Nanobody variants against a bacterial N-acetylmuramoyl-L-alanine amidase

A surface that mixes aliphatic side chains with charges of both signs poses an awkward chemical problem, because a binder has to cover the greasy parts without stranding polar groups away from water. This site on N-acetylmuramoyl-L-alanine amidase, a bacterial enzyme that cleaves peptidoglycan, was such a surface. Its strands carried leucine and valine, its helices set isoleucine and threonine among aspartates, and its loops added lysines and histidines.

The target sequence was: MRKITLIVIHCSANKAGSALRAADIDRYHRSLGWKCCGYHYVIPTDGTIEAGRPPEMTGAHCKDHNSHSIGICYIGGLDNDGKKPKDTRTEAQKAALRKLIEQLHQRYPKALIVGHHDLNRQKACPCFHVTAEYIDLQP

The starting binder was a nanobody of 117 residues: QLQLVESGGGLVQAGGSMRLSCAASGFSSDALMGWHRQAPGKQRELVAKIFFEGTYYDDSVKGRFTISRDNTKNTVYLQMNSLKVEDTAVYYCAARGVVRGEIEEYWGQGTQVTVSS

All structures and outcomes here came from comparing computational predictions, and none was measured. Numbering is sequential along each chain and follows no antibody scheme. Each variant was made from, and compared with, the best design up to that point, which I call the parent sequence.

In the starting model, the binder's L32, in CDR1, lay against target L112, Q138 and P139. CDR2 covered the helical part of the site, with binder K49 hydrogen-bonding to the backbone of target I135 and Q138. CDR3 reached the target's N-terminal stretch at K3, T5 and L6.

The paired CDR2 edit F51T/F52L ranked far worse. Binder F51 had rested on target L112, V114, T131 and Q138, with a backbone hydrogen bond to T131, while binder F52 had covered target D118, R121 and T131. The variant could not be placed reliably on the target, so there were no new contacts to read. Removing both rings probably cost too much packing surface, although the blame could not be divided between the edits.

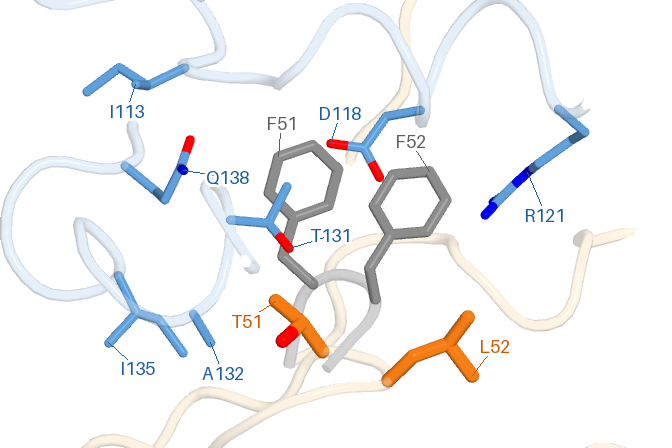
The F51T/F52L edits, with old side chains in gray, new ones in orange and target residues in blue, including D118, R121, T131 and Q138. Here and below, any dashes link polar atoms that lie close in one sampled model; the description keeps to bonds found in a majority of the models.

With E105D, in CDR3, predicted affinity fell. The edit kept the charge and shortened the side chain by a methylene, and neither residue had a persistent contact with the target. Nearby, binder I103 lost its packing against target L112. That suggested an indirect effect on the loop, since nothing at position 105 itself explained the result.

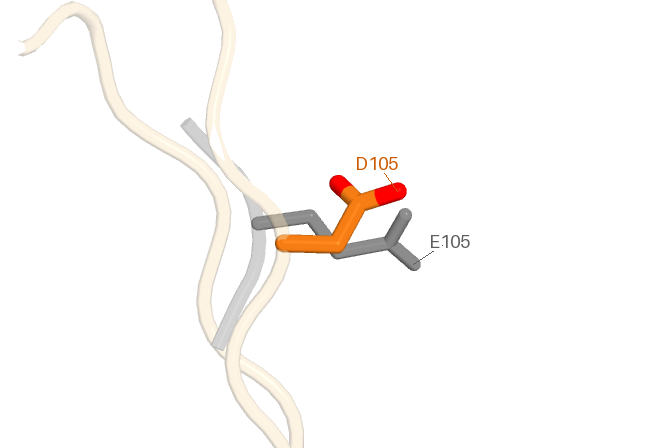
The E105D edit, with no target residue near enough to be drawn.

I103D, also in CDR3, ranked better and was carried forward. The isoleucine had lain against target T5, K110 and L112, whereas the aspartate stayed against K110 and formed a salt bridge with target K3, which binder E102 released. Binder R96 left target P139 and gained a hydrogen bond to the backbone of target K110, and both it and binder V98 picked up target L112. A carboxylate plausibly suited this lysine-bearing edge, especially with neighbours taking over the hydrophobic contact, but the gain may have belonged to the whole rearrangement.

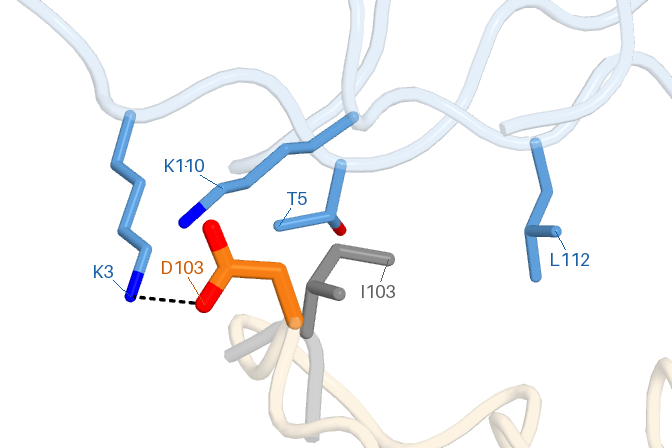
The I103D edit beside target K3, T5, K110 and L112.

G101Y sent computed binding sharply down. This CDR3 glycine had only grazed target K3, T5 and H68, and the tyrosine found no lasting contact at all. Such faint contacts hardly accounted for so large a loss. My inference was that the loop needed either the small size of glycine or the backbone angles it permits.

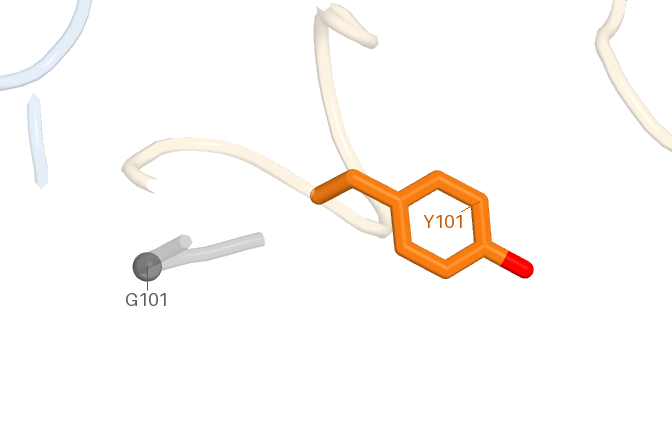
The G101Y edit, with the old binder laid onto the new pose and no target residue close enough to be drawn.

In CDR2, F51L ranked far worse than the parent sequence. Leucine kept the backbone hydrogen bond to target T131 and still met L112, T131 and Q138, but it no longer reached V114 in the target's strand. Binder K49 also lost its hold on target I135, and binder L32 came away from target Q138. New contacts, including a salt bridge from binder E53 to target R121, did not compensate. Hydrophobic character alone seemed insufficient here without the reach and flat face of the ring.

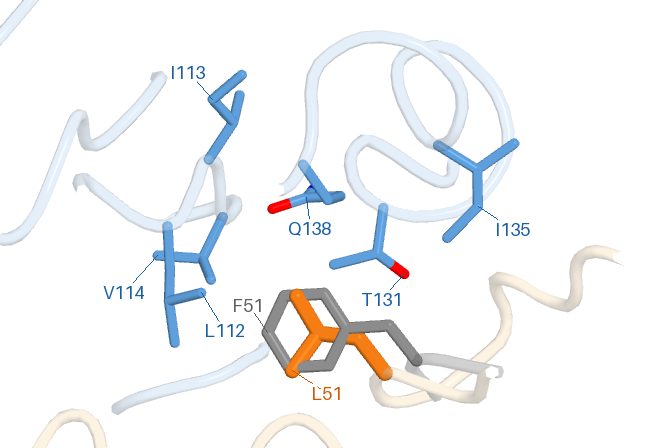
The F51L edit among target L112, I113, V114, T131, I135 and Q138.

Predicted affinity fell steeply with L32I, in CDR1. The isoleucine remained against target L112 and Q138 but lost P139. Binder K49 also gave up its hydrogen bond to the backbone of target I135, and binder Y56 left target D136. Leucine and isoleucine have the same volume, so the likely trouble was shape, with the branch now sitting closer to the backbone.

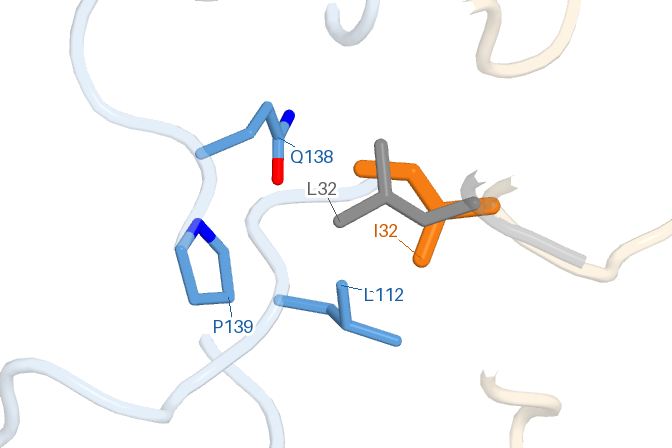
The L32I edit beside target L112, Q138 and P139.

The CDR3 variant R96Y ranked far worse. Arginine had hydrogen-bonded to the backbone of target T5 and K110 while leaning on L112. Tyrosine kept the bond to K110 and packed against target K110, L112 and P139, but the bond to T5 went. Binder V98 also lost target L6 and L112, and binder E53 lost target H129. The rigid ring may have made its own contacts at the expense of its neighbours, where a flexible arginine had left them room.

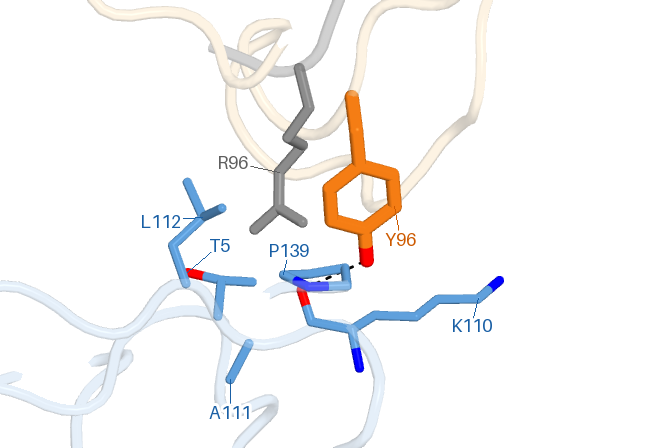
The R96Y edit with target T5, K110, A111, L112 and P139.

When Y56M/G97R was introduced, computed binding went up, and both edits joined the parent sequence. In CDR2, methionine lay on the same helical target residues as tyrosine had, I135 and D136. In CDR3, arginine only brushed target L112, like the glycine before it. The visible changes were elsewhere: binder F52 gained target R121, the backbone of binder G101 bonded to target K3, and binder R96 traded its K110 bond and L112 packing for target P139. A shift in how the loops sat seemed plausible, but neither edit was tested alone, so neither could take the credit.

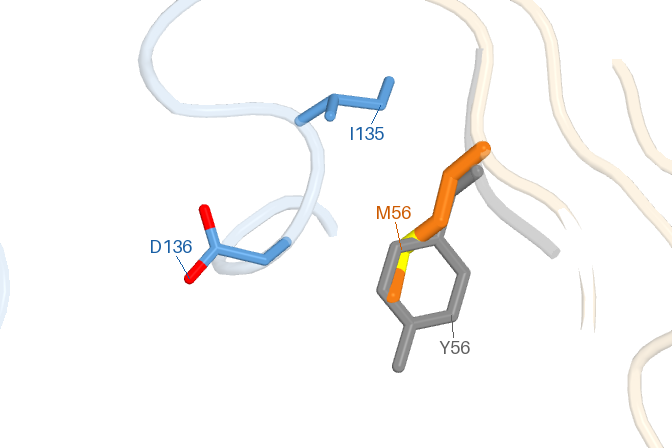
The Y56M edit against target I135 and D136.

With S28I, in CDR1, predicted affinity rose, and the edit was kept. Neither serine nor isoleucine engaged the target consistently, and the differences appeared in CDR3. The backbone hydrogen bond of binder G101 moved from target K3 to T5, binder V98 settled against that same threonine, and binder E102 regained its salt bridge with target K3, while binder R100 left target H68. This arrangement may have suited the target's N-terminal stretch better, though the contacts did not reveal how position 28 brought it about.

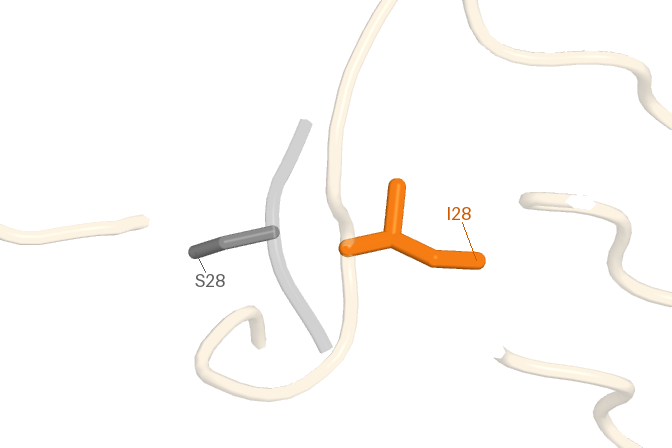
The S28I edit, with the old binder superposed on the new pose and no target residue within drawing distance.

L32I/E102V ranked far worse than this new parent sequence. Here isoleucine at binder position 32 retained the leucine's partners, target L112, Q138 and P139. Valine at binder position 102 could not form the salt bridge with target K3 and merely skimmed T5, and binder D103 lost its packing on that threonine. The missing charge was a reasonable suspect, but L32I had already been very costly alone, so the share due to E102V remained unknown.

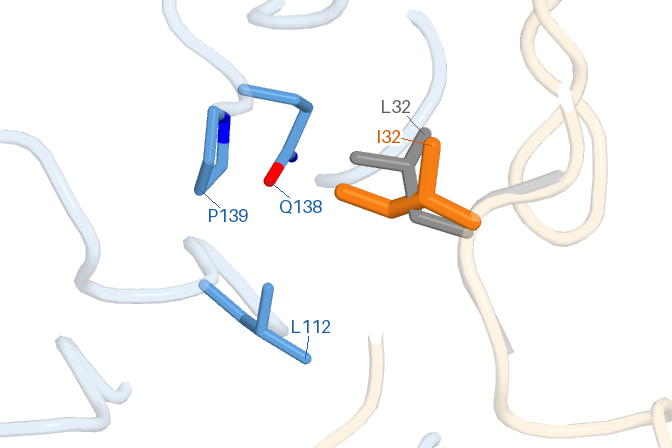
The L32I edit of this pair, shown with target L112, Q138 and P139.

E53Q, in CDR2, left computed binding essentially unchanged. The glutamate had sat close to the like charge of target D118, and glutamine removed that pairing while preserving the packing on target H129 and the side-chain and backbone hydrogen bonds to target T131. Apparently the repulsion cost little, and an amide served as well as a carboxylate. The parent sequence kept E53.

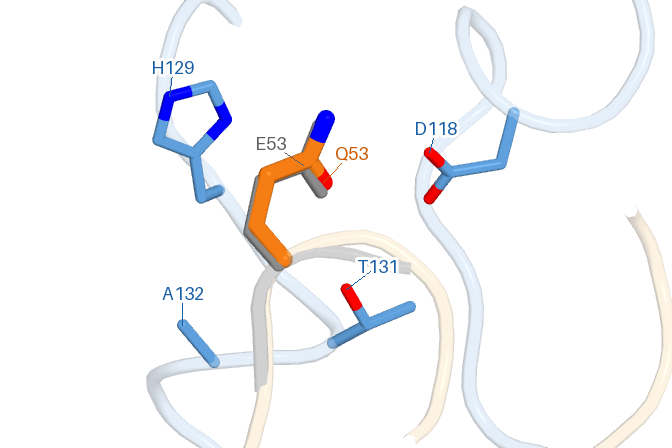
The E53Q edit near target D118, H129, T131 and A132.

The CDR3 pair D103I/E104L ranked about level with the parent sequence and was not adopted. Restoring isoleucine exchanged the salt bridge to target K3 for packing on target K110 and L112, with contact to T5 retained. Binder position 104 had no regular partner before or after, and binder E53 lost its hydrogen bonds to target T131. Given the earlier gain from I103D, either E104L offset a loss or the aspartate mattered less in this background, where binder E102 had also paired with target K3.

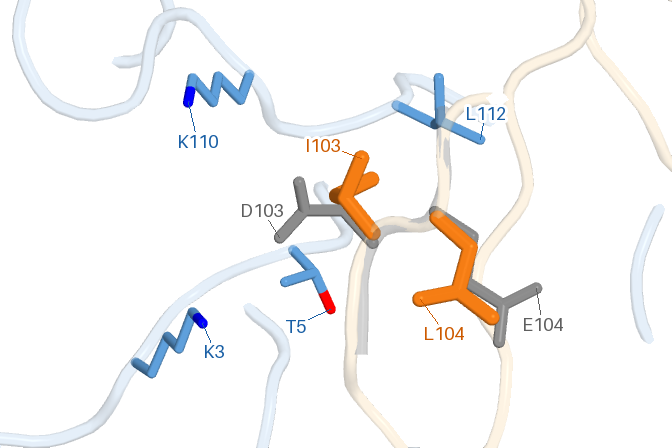
The D103I/E104L edits with target K3, T5, K110 and L112.

R97H brought a large fall in predicted affinity. Both side chains made only glancing contact with target L112, so direct packing explained little. Further along CDR3, however, binder V98 and G101 both lost their hold on target T5. I took this to mean that position 97 influenced the set of the loop, though it did not show that arginine had caused the earlier gain over glycine.

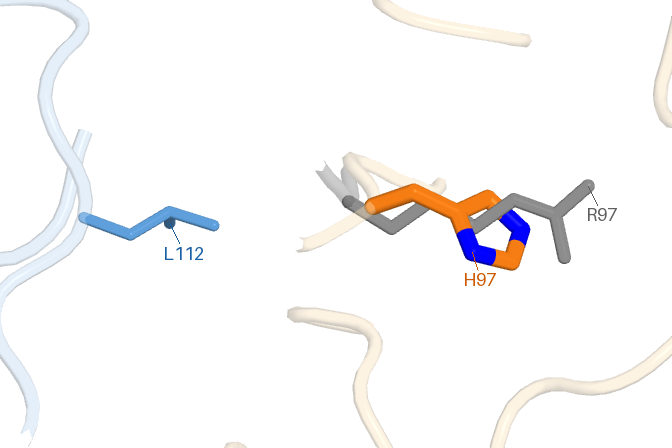
The R97H edit next to target L112.

Computed binding went far down with G101P. The glycine's backbone had hydrogen-bonded to target T5, whereas the proline rested against target H68. Binder V98 came off target T5, and binder E102 and D103 both lost their salt bridges to target K3. Proline has no amide hydrogen and restricts the backbone, and either property could have upset the loop. Together with the tyrosine result, this pointed to a need for a small, flexible residue.

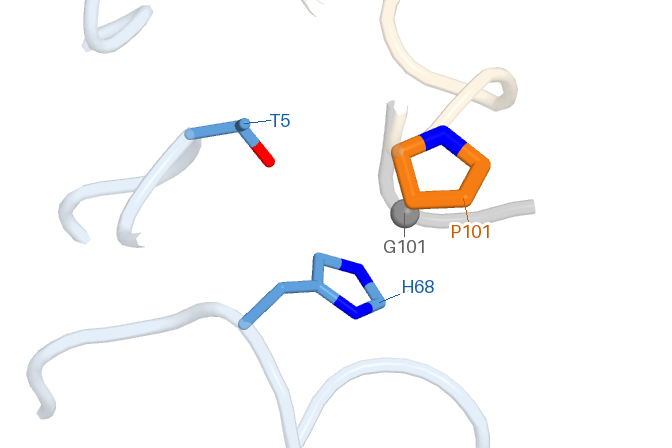
The G101P edit with target T5 and H68.

F51L, made this time on the updated parent sequence, ranked far worse. Leucine again kept target L112, T131 and Q138 and missed V114. As before, binder L32 lost target Q138 and binder K49 lost its bond to target I135, and now binder E53 also lost its side-chain bond to target T131. New backbone hydrogen bonds, from binder G54 to target T131 and binder V98 to target T5, did not rescue it. The same pattern in two backgrounds strengthened the inference that the ring helped seat its neighbours.

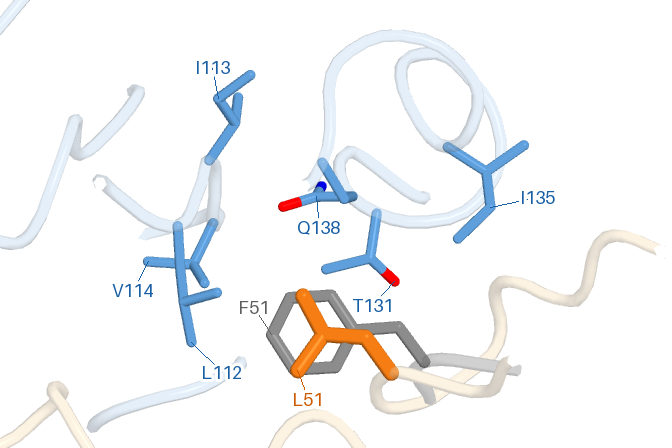
The F51L edit in this background, among target L112, I113, V114, T131, I135 and Q138.

The best design overall carried S28I/Y56M/G97R/I103D. It ranked far better than the start, and its interface was predicted with confidence.

Its sequence was: QLQLVESGGGLVQAGGSMRLSCAASGFISDALMGWHRQAPGKQRELVAKIFFEGTMYDDSVKGRFTISRDNTKNTVYLQMNSLKVEDTAVYYCAARRVVRGEDEEYWGQGTQVTVSS

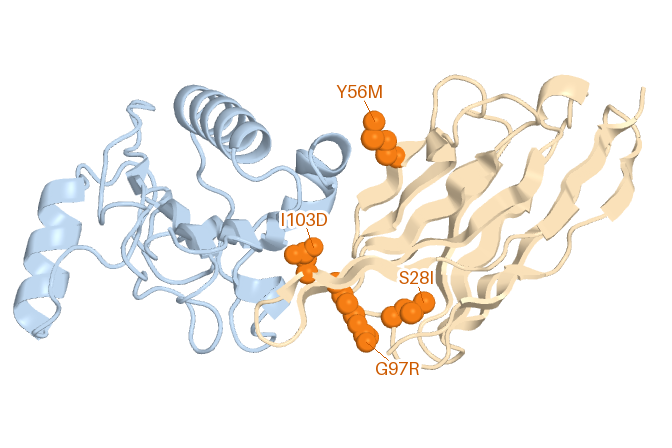
The whole final complex, with the target in pale blue, the binder in pale orange and the side chains that differ from the start as orange spheres.

Against this target, the predictions favored a closely fitted hydrophobic centre, with phenylalanine at binder position 51 reaching target V114 and leucine at position 32 lying on target L112, Q138 and P139. Around it, the best design had binder K49 bonded to the target backbone, F52 against target D118 and T131, and M56 on target I135 and D136, although none of these was tested alone. Binder position 53 accepted either glutamate or glutamine as a hydrogen-bonding partner for target T131.

In CDR3, they favored arginines at 96 and 97 and glycine at 101, in a loop that laid binder V98 on target T5, L6 and L112. Acidic side chains at 102 and 103 faced target K3, though the evidence for needing each was weaker. Isoleucine at binder position 28 helped without a direct contact. The things to avoid were a smaller aliphatic side chain at 51, beta branching at 32, tyrosine at 96, histidine at 97, bulk or rigidity at 101, and a shorter acid at 105. Even conservative edits could be costly in these models, often with contacts lost well beyond the edited residue.